# Designing a minibinder against an Alicyclobacillus Mov34/MPN/PAD-1 family protein

This site asks a binder to cover exposed aromatic and aliphatic side chains while also accommodating the charged groups and backbone atoms among them. Burying nonpolar surface generally helps, but each polar group taken out of water needs a new partner. The target is a Mov34/MPN/PAD-1 family protein from Alicyclobacillus, and the binder has 72 residues.

Target sequence: MPTWNLILSSEAPEWWGPPLAAEAAQWADTCWPDEALGWFCRTRAGQVVFRSIRVEATPYHFSIRPSDLVDWAYHLHDAGECVLASFHSHPMGGDSFSCADRRLALWAPWHVLFVSSPGGWVLRFARTTKT

Starting binder: SAAEIKERLREGNFRGVDPVFRLRSSGERVRVRPLPIMVDGHLWLAAIIESDRGRRAEYLSLDELIARLEPA

Predicted complex (target, then binder):
Amino acid sequence: MPTWNLILSSEAPEWWGPPLAAEAAQWADTCWPDEALGWFCRTRAGQVVFRSIRVEATPYHFSIRPSDLVDWAYHLHDAGECVLASFHSHPMGGDSFSCADRRLALWAPWHVLFVSSPGGWVLRFARTTKT
Amino acid sequence: SAAEIKERLREGNFRGVDPVFRLRSSGERVRVRPLPIMVDGHLWLAAIIESDRGRRAEYLSLDELIARLEPA
């Protein structure tokens, strides 16, 4: 039975580009010093968009109402969008995935991680592959 | 099995295609789309469950979702 694994990638997703990077960076800056969360979605028309997830969060805990997640589920379903990548930031640095990060990230083809560094955000890409 | 159902749900997310199952409670055929999030180290879902009779969203754990489903 094949399994899915998360593998760091030296290549960006085919749909990646500066406008999406700028949106994710702006969201990560807004959430500082907390971790930022989001999705990259493909719309019904084929466009790739960034969807910021607005939650009350600390670096270690989320305050997520079930109704908010349900609203997101209806929104994406009604819009005919699918999730191409999960996104989060590490404002304290480090490019290691926690067990929780990995469990979430394995539900999308790609994962985009912004890691804090003295020069700003450093991008890391991971992709999910079958073994 | 539970592992097979999980894999089909994950693959559906990757492809943007809602897999079809039967509900154990009624035998009703449903399309299922989970939207996952982590809460306190546990995977939770807002799952859209859709049939000819309508759709609903449920907030539940992955284990709870899998327990409700069987292969179509």

The structures and binding changes described here all come from computer prediction, with nothing measured at the bench.

In the starting model, the binder's first helix lies against the target's Trp4, Leu106 and Trp107. Its second strand crosses a nonpolar patch that includes the target's Trp39, Leu69 and Leu104, while its third and fourth strands cover the target helix running from Pro66 to Asp78. Mutations always refer to the binder. Each design is built on the running best and compared with it, beginning with the starting binder.

## 1. D18P

With D18P, the binder is predicted to bind much more weakly. Its Asp18 sits in a loop and only grazes the target's His77, and the proline variant has no reliable placement on the target. So slight a contact does not explain the loss, although proline may restrict the loop in a way this particular sequence cannot absorb. The starting binder remains the running best.

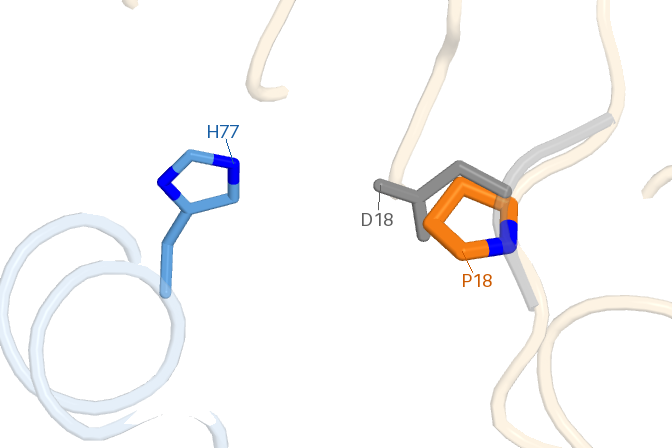
D18P near the target's His77, overlaid on the earlier pose, with the old side chain gray, the new one orange and target residues blue. Here and below, any dashes link polar atoms that lie close in one sampled model; some don't hold up in repeat predictions, and the text doesn't count them.

## 2. R55A

R55A is predicted to be severely damaging. The binder's Arg55, on the fourth strand, rests against the target's Tyr74 and His77, hydrogen bonds to His77 and forms a salt bridge with Asp78. Alanine has neither the reach nor the charge for these roles, which probably explains why the model cannot settle on a complex. The mutation is dropped.

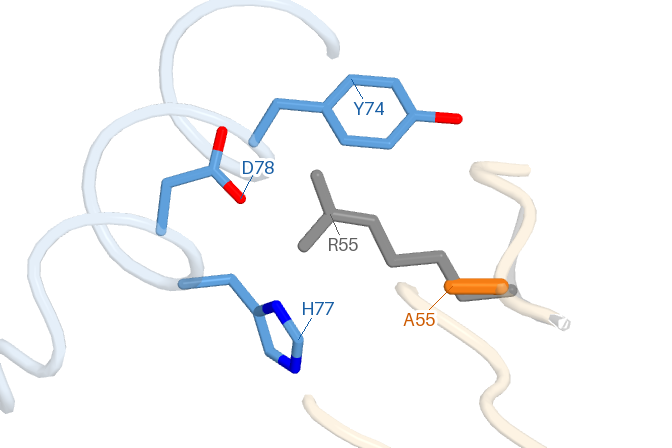
R55A on the earlier pose, with the target's Tyr74, His77 and Asp78.

## 3. R33K, M38W and A46Y

The predicted effect of R33K, M38W and A46Y together is strongly negative. On the binder's second strand, Arg33 hydrogen bonds to the backbone of the target's Glu81, and Met38 lies against the target's Ala100, Arg103 and Leu104. On the third strand, Ala46 fits against the target's Leu69 and Val70. The variant yields no trustworthy complex and is discarded. Large rings may crowd the space occupied by methionine and alanine, but no single mutation can be blamed.

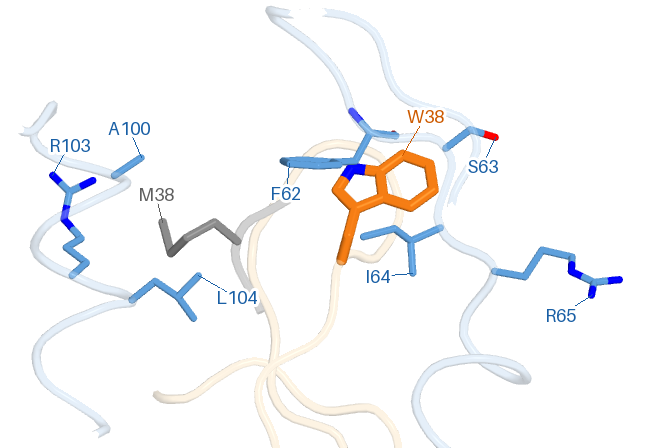
M38W on the earlier pose, among target residues including Ala100, Arg103 and Leu104.

## 4. F14L, R33Y and M38E

Combining F14L, R33Y and M38E is predicted to weaken binding greatly. The binder's Phe14, in the first helix, touches the target's Trp4, Leu106, Trp107, Ala108, Pro109 and Thr128. This design shrinks that side chain, replaces the arginine that bonds to the target's Glu81, and puts a charge beside the target's Leu104. Any of these could contribute, and the new arrangement is too uncertain to interpret. None is kept.

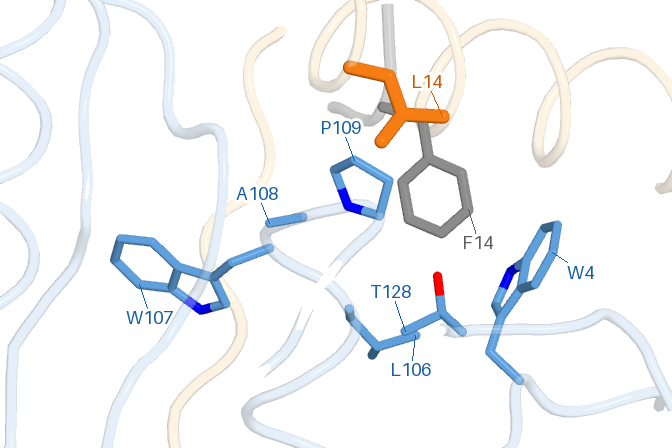
F14L with the target's Trp4, Leu106, Trp107, Ala108, Pro109 and Thr128.

## 5. N13W, L35I and L62V

N13W, L35I and L62V are predicted to be highly damaging as a set. The binder's Leu35, on the second strand, nestles among the target's Trp39, Leu69, Trp72, Ala73 and Leu76. Its helical residues Asn13 and Leu62 both lie by the target's Trp107, with Asn13 only brushing that ring and Val83. Added bulk at 13 or altered branching at 35 and 62 could spoil the fit, but without a dependable model the causes stay unresolved. The running best is unchanged.

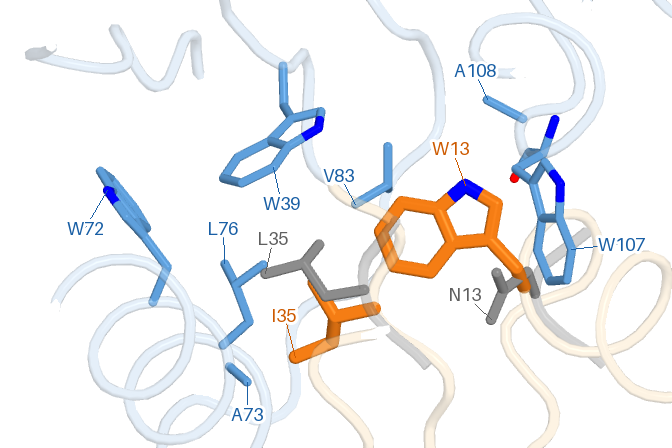
L35I and N13W on the earlier pose, with target residues including Trp39, Trp72, Leu76, Val83 and Trp107.

## 6. D40S

For D40S, the predicted effect is large and negative. The binder's Asp40 is a loop residue that skims the target's His61, and serine makes similarly faint contact with the neighboring Phe62. These contacts do not account for the result. Aspartate stays.

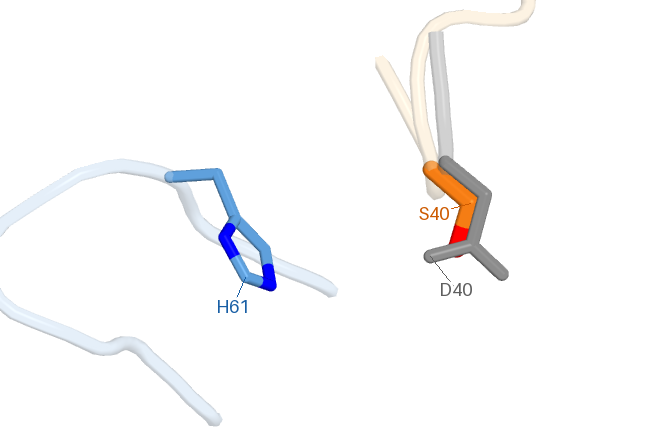
D40S beside the target's His61.

## 7. L43I, E50D and L62V

The design carrying L43I, E50D and L62V is predicted to bind far more weakly. The binder's Leu43, on the third strand, and Leu62, in the second helix, both lean on the target's Trp107. Its Glu50, also on the third strand, hydrogen bonds to the target's His77. Each mutation preserves chemical character while changing shape or reach, yet no convincing complex emerges. Geometry may therefore matter at one or more of these positions, and all three are left as they were.

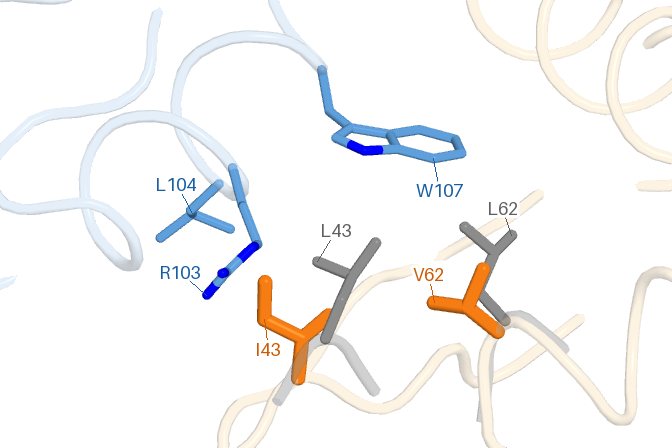
L43I and L62V on the earlier pose, with the target's Arg103, Leu104 and Trp107.

## 8. P34V

P34V is predicted to be advantageous. This position on the binder's second strand contacts the target's Trp107 both before and after the mutation, and the differences appear further along. The backbone of the binder's Pro36 gains a hydrogen bond to the target's Trp39, and the binder's Ile37 trades contact with the target's Ile64 for contact with Trp39.

Valine suits a β-strand and supplies the backbone NH that proline lacks, so it may let the strand sit better while keeping nonpolar surface against the tryptophan. This design becomes the running best.

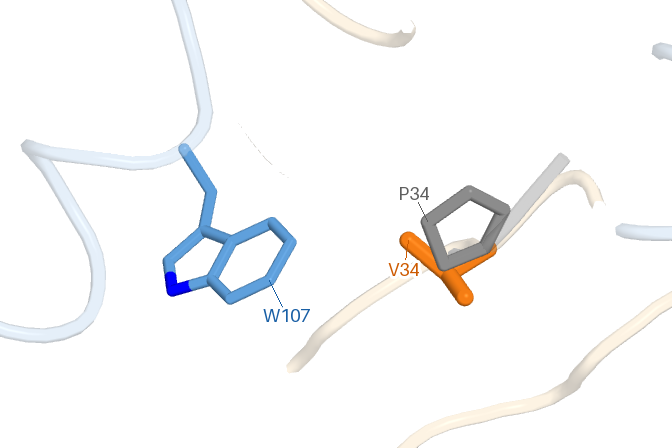
P34V against the target's Trp107.

## 9. I37E

I37E has a strongly negative predicted effect. In the running best, the binder's Ile37 reaches from the second strand into a cluster formed by the target's Leu37, Trp39, Ile53 and Leu69. Glutamate keeps Leu69 and gains contact with the target's Ile64, including a hydrogen bond to its backbone, but loses the rest. The binder's Phe14 also loses the target's Trp4, Leu106 and Thr128.

New hydrogen bonds from the binder's Asp18 to the target's His77, and from its Arg33 to the target's Leu76 backbone, do not compensate. The likely problem is the cost of placing a carboxylate in so nonpolar a setting. Isoleucine is retained.

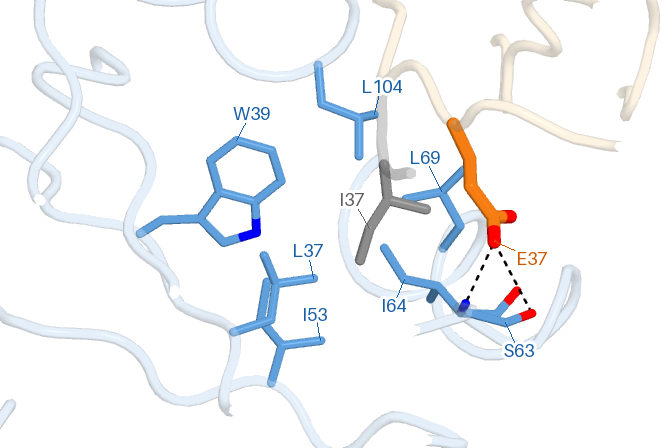
I37E among target residues including Leu37, Trp39, Ile53, Ile64 and Leu69.

## 10. E7M, F14Y and L35N

Much weaker binding is predicted for E7M, F14Y and L35N together. In the first helix, the binder's Glu7 is now only marginally in touch with the target's Trp4, while its Phe14 packs against Trp4, Trp107 and their neighbors. The variant cannot be placed with confidence and is set aside. Replacing the binder's Leu35 with a polar amide beside the target's Trp39 and Trp72 is a plausible cause, though this design does not isolate it.

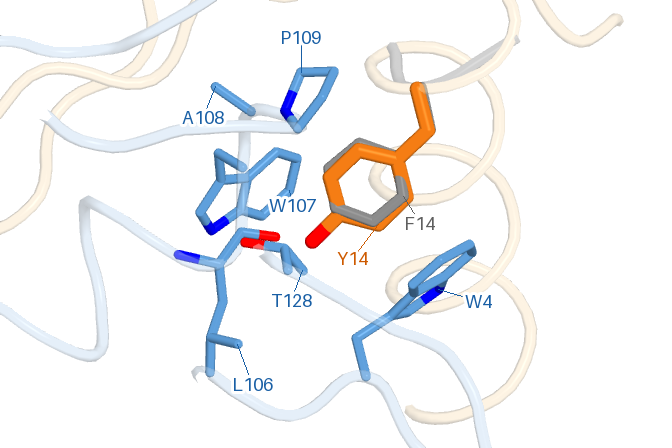
F14Y on the earlier pose, with target residues including Trp4, Leu106 and Trp107.

## 11. F14R

On its own, F14R is predicted to be very damaging. The binder's Phe14 lies against the target's Trp4, Leu106, Trp107, Ala108 and Thr128, whereas the arginine variant finds no clear binding mode. A long, charged side chain may be poorly suited to this largely nonpolar surface. The P34V design remains the running best.

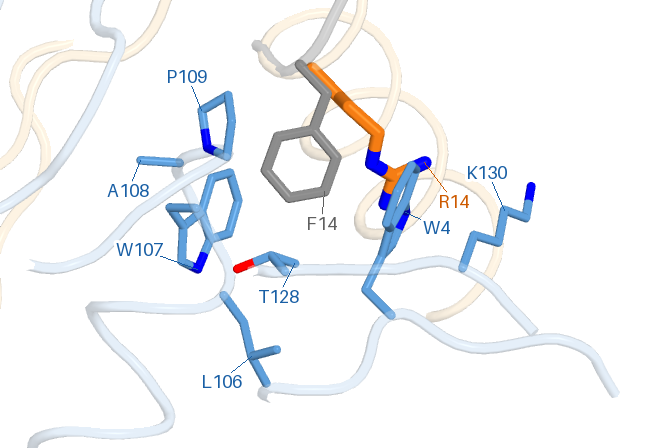
F14R on the earlier pose, with target residues including Trp4, Trp107, Thr128 and Lys130.

## 12. N13F

The N13F variant is predicted to bind far more weakly. The binder's Asn13, in the first helix, makes only glancing contact with the target's Trp107, and with phenylalanine the complex is poorly defined. Together with the tryptophan in design 5, this suggests that a large ring is hard to accommodate here, even with target aromatics nearby. Asparagine stays.

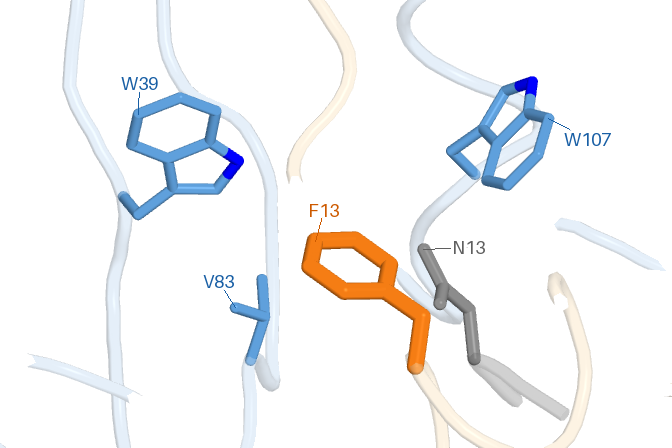
N13F near the target's Trp39, Val83 and Trp107.

## 13. F14W

The predicted effect of F14W is sharply negative. Tryptophan keeps most of phenylalanine's target partners, exchanges Leu106 for Pro109, and hydrogen bonds to the Trp107 backbone. The binder's Asn13, Asp18 and Arg33 also gain hydrogen bonds, to the target's Val83, His77 and Leu76 respectively.

Along the second strand, however, the binder's Pro36 loses its bond to the target's Trp39, and the binder's Val39 loses the target's Ile64. The larger ring may shift the whole binder, but the contacts do not clearly explain so large a penalty. The mutation is not kept.

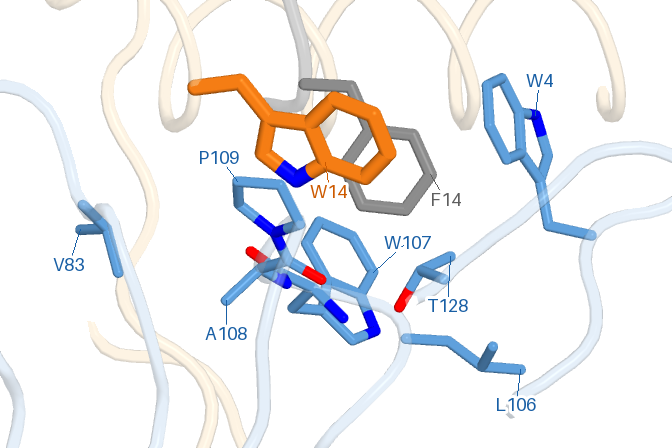
F14W with target residues including Trp4, Trp107, Pro109 and Thr128.

## 14. F14M

F14M is also predicted to do heavy damage. Methionine replaces the binder's ring beside the target's Trp4 and Trp107 with a flexible nonpolar chain, and no credible complex results. Nonpolar character alone seems insufficient at this position, so shape or rigidity may matter too. The running best stands.

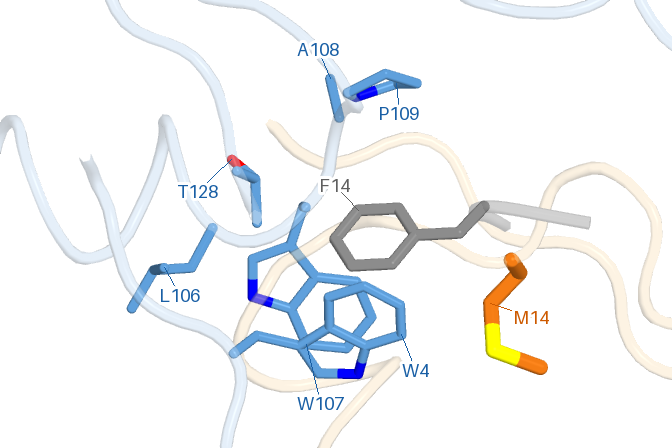
F14M on the earlier pose, with target residues including Trp4, Leu106 and Trp107.

## 15. V39G

With V39G, predicted binding becomes much weaker. The binder's Val39, on the second strand, rests on the target's Ser63 and Ile64, whereas glycine makes no lasting contact. The binder's Pro36 and Ile37 both lose their interactions with the target's Trp39, although Ile37 regains the target's Ile64 and the binder's Ala3 picks up the target's Met1. Glycine probably both removes useful packing and loosens the strand, undoing the contacts gained in design 8. Valine is retained.

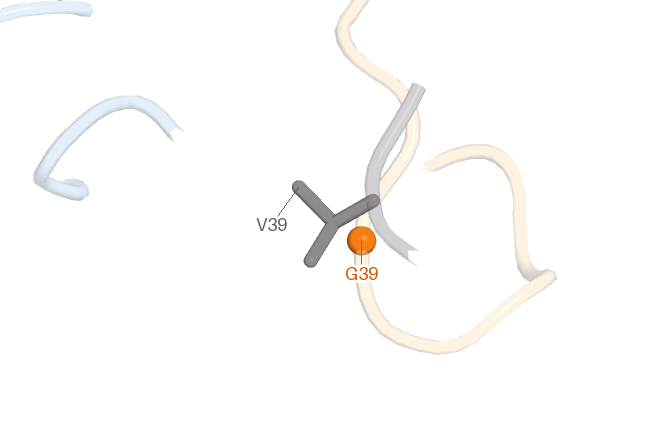
V39G, with the earlier binder overlaid on the new pose and no target residue close enough to draw.

## 16. F14I, D18P and H42R

Together, F14I, D18P and H42R give a binder predicted to bind more tightly. Its Ile14 packs only against the target's Pro109, giving up phenylalanine's broad footprint, while its Pro18 sits on the target's His77, which aspartate only grazed. Position 42, on the third strand, has no persistent target contact as either histidine or arginine.

Elsewhere, the binder's Arg10 gains a hydrogen bond to the target's Thr128, its Asn13 pairs backbone to backbone with the target's Val83, and its Arg33 bonds to the target's Leu76 backbone. The bond from the binder's Pro36 to the target's Trp39 is lost.

The binder may be settling into a slightly different fit, but no single mutation can take the credit. D18P alone was predicted to damage the starting binder, so its effect appears to depend on the surrounding sequence. All three mutations join P34V in the new running best.

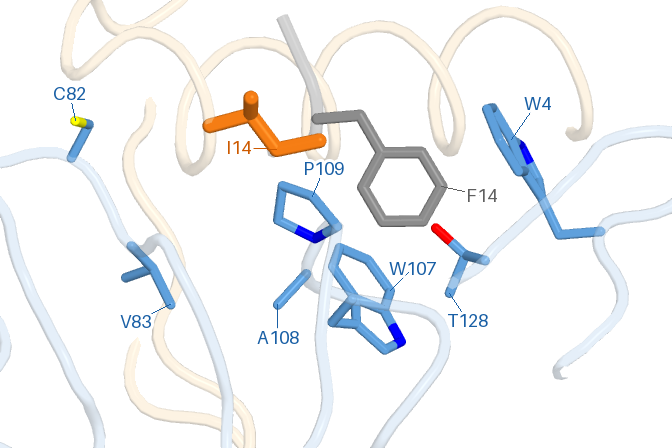
F14I with target residues including Trp4, Val83, Trp107 and Pro109.

## 17. I14R, G16D and A46Y

I14R, G16D and A46Y have a strongly negative predicted effect in combination. The binder's Ile14 contacts the target's Pro109, its loop residue Gly16 passes lightly by the target's Gly80, Glu81 and Cys82, and its Ala46 faces the target's Leu69 and Val70. The model offers no firm placement for the variant. Aspartate could be repelled by the target's Glu81, and both Arg14 and Tyr46 appeared in earlier unfavorable binders, but their contributions cannot be separated. None is carried forward.

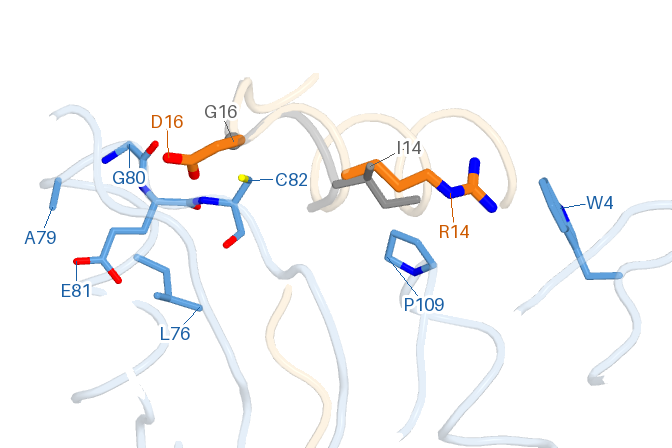
I14R and G16D on the earlier pose, with target residues including Gly80, Glu81, Cys82 and Pro109.

## The resulting binder

The best overall is design 16, which differs from the start by F14I, D18P, P34V and H42R. It is predicted to bind much more tightly than the starting binder, and its interface is modelled with confidence.

Final binder: SAAEIKERLREGNIRGVPPVFRLRSSGERVRVRVLPIMVDGRLWLAAIIESDRGRRAEYLSLDELIARLEPA

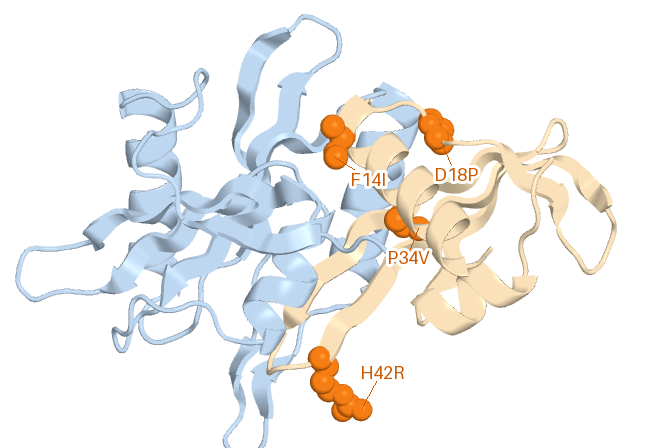
The whole final complex, with the target pale blue, the binder pale orange and side chains that differ from the start shown as orange spheres.

## What this target wants from a binder

The predictions favor a nonpolar second strand at the center of the interface. The binder's Val34 and Pro36 meet the target's Trp107, its Leu35 and Ile37 cover the patch around the target's Trp39 and Leu69, its Met38 lies on the target's Leu104, and its Val39 reaches the target's Phe62 to Ile64. Single mutations support valine over proline at 34, isoleucine over glutamate at 37, and valine over glycine at 39. The case for binder residues Leu35, Met38 and Leu62, and for a small Ala46, rests only on contacts and combined mutations.

Around this core, the predictions favor long polar side chains with specific partners. The best supported is the binder's Arg55, beside the target's Tyr74 and Asp78. In the final model, the binder's Glu50 also bonds to the target's His77, its Arg33 to the target's Leu76 and Glu81 backbones, and its Arg10 to the target's Leu106 backbone and Thr128. Aspartate is preferred to serine at binder position 40, for reasons the contacts do not reveal.

The predictions argue against large rings at binder position 13, and against arginine, methionine or tryptophan in place of Phe14. Isoleucine at 14 is supported only together with Pro18 and Arg42 on the Val34 background, so these are best kept as a set. Extra hydrogen bonds are not in themselves a reason to expect tighter binding, since I37E and F14W both add some and are still predicted to be strongly damaging.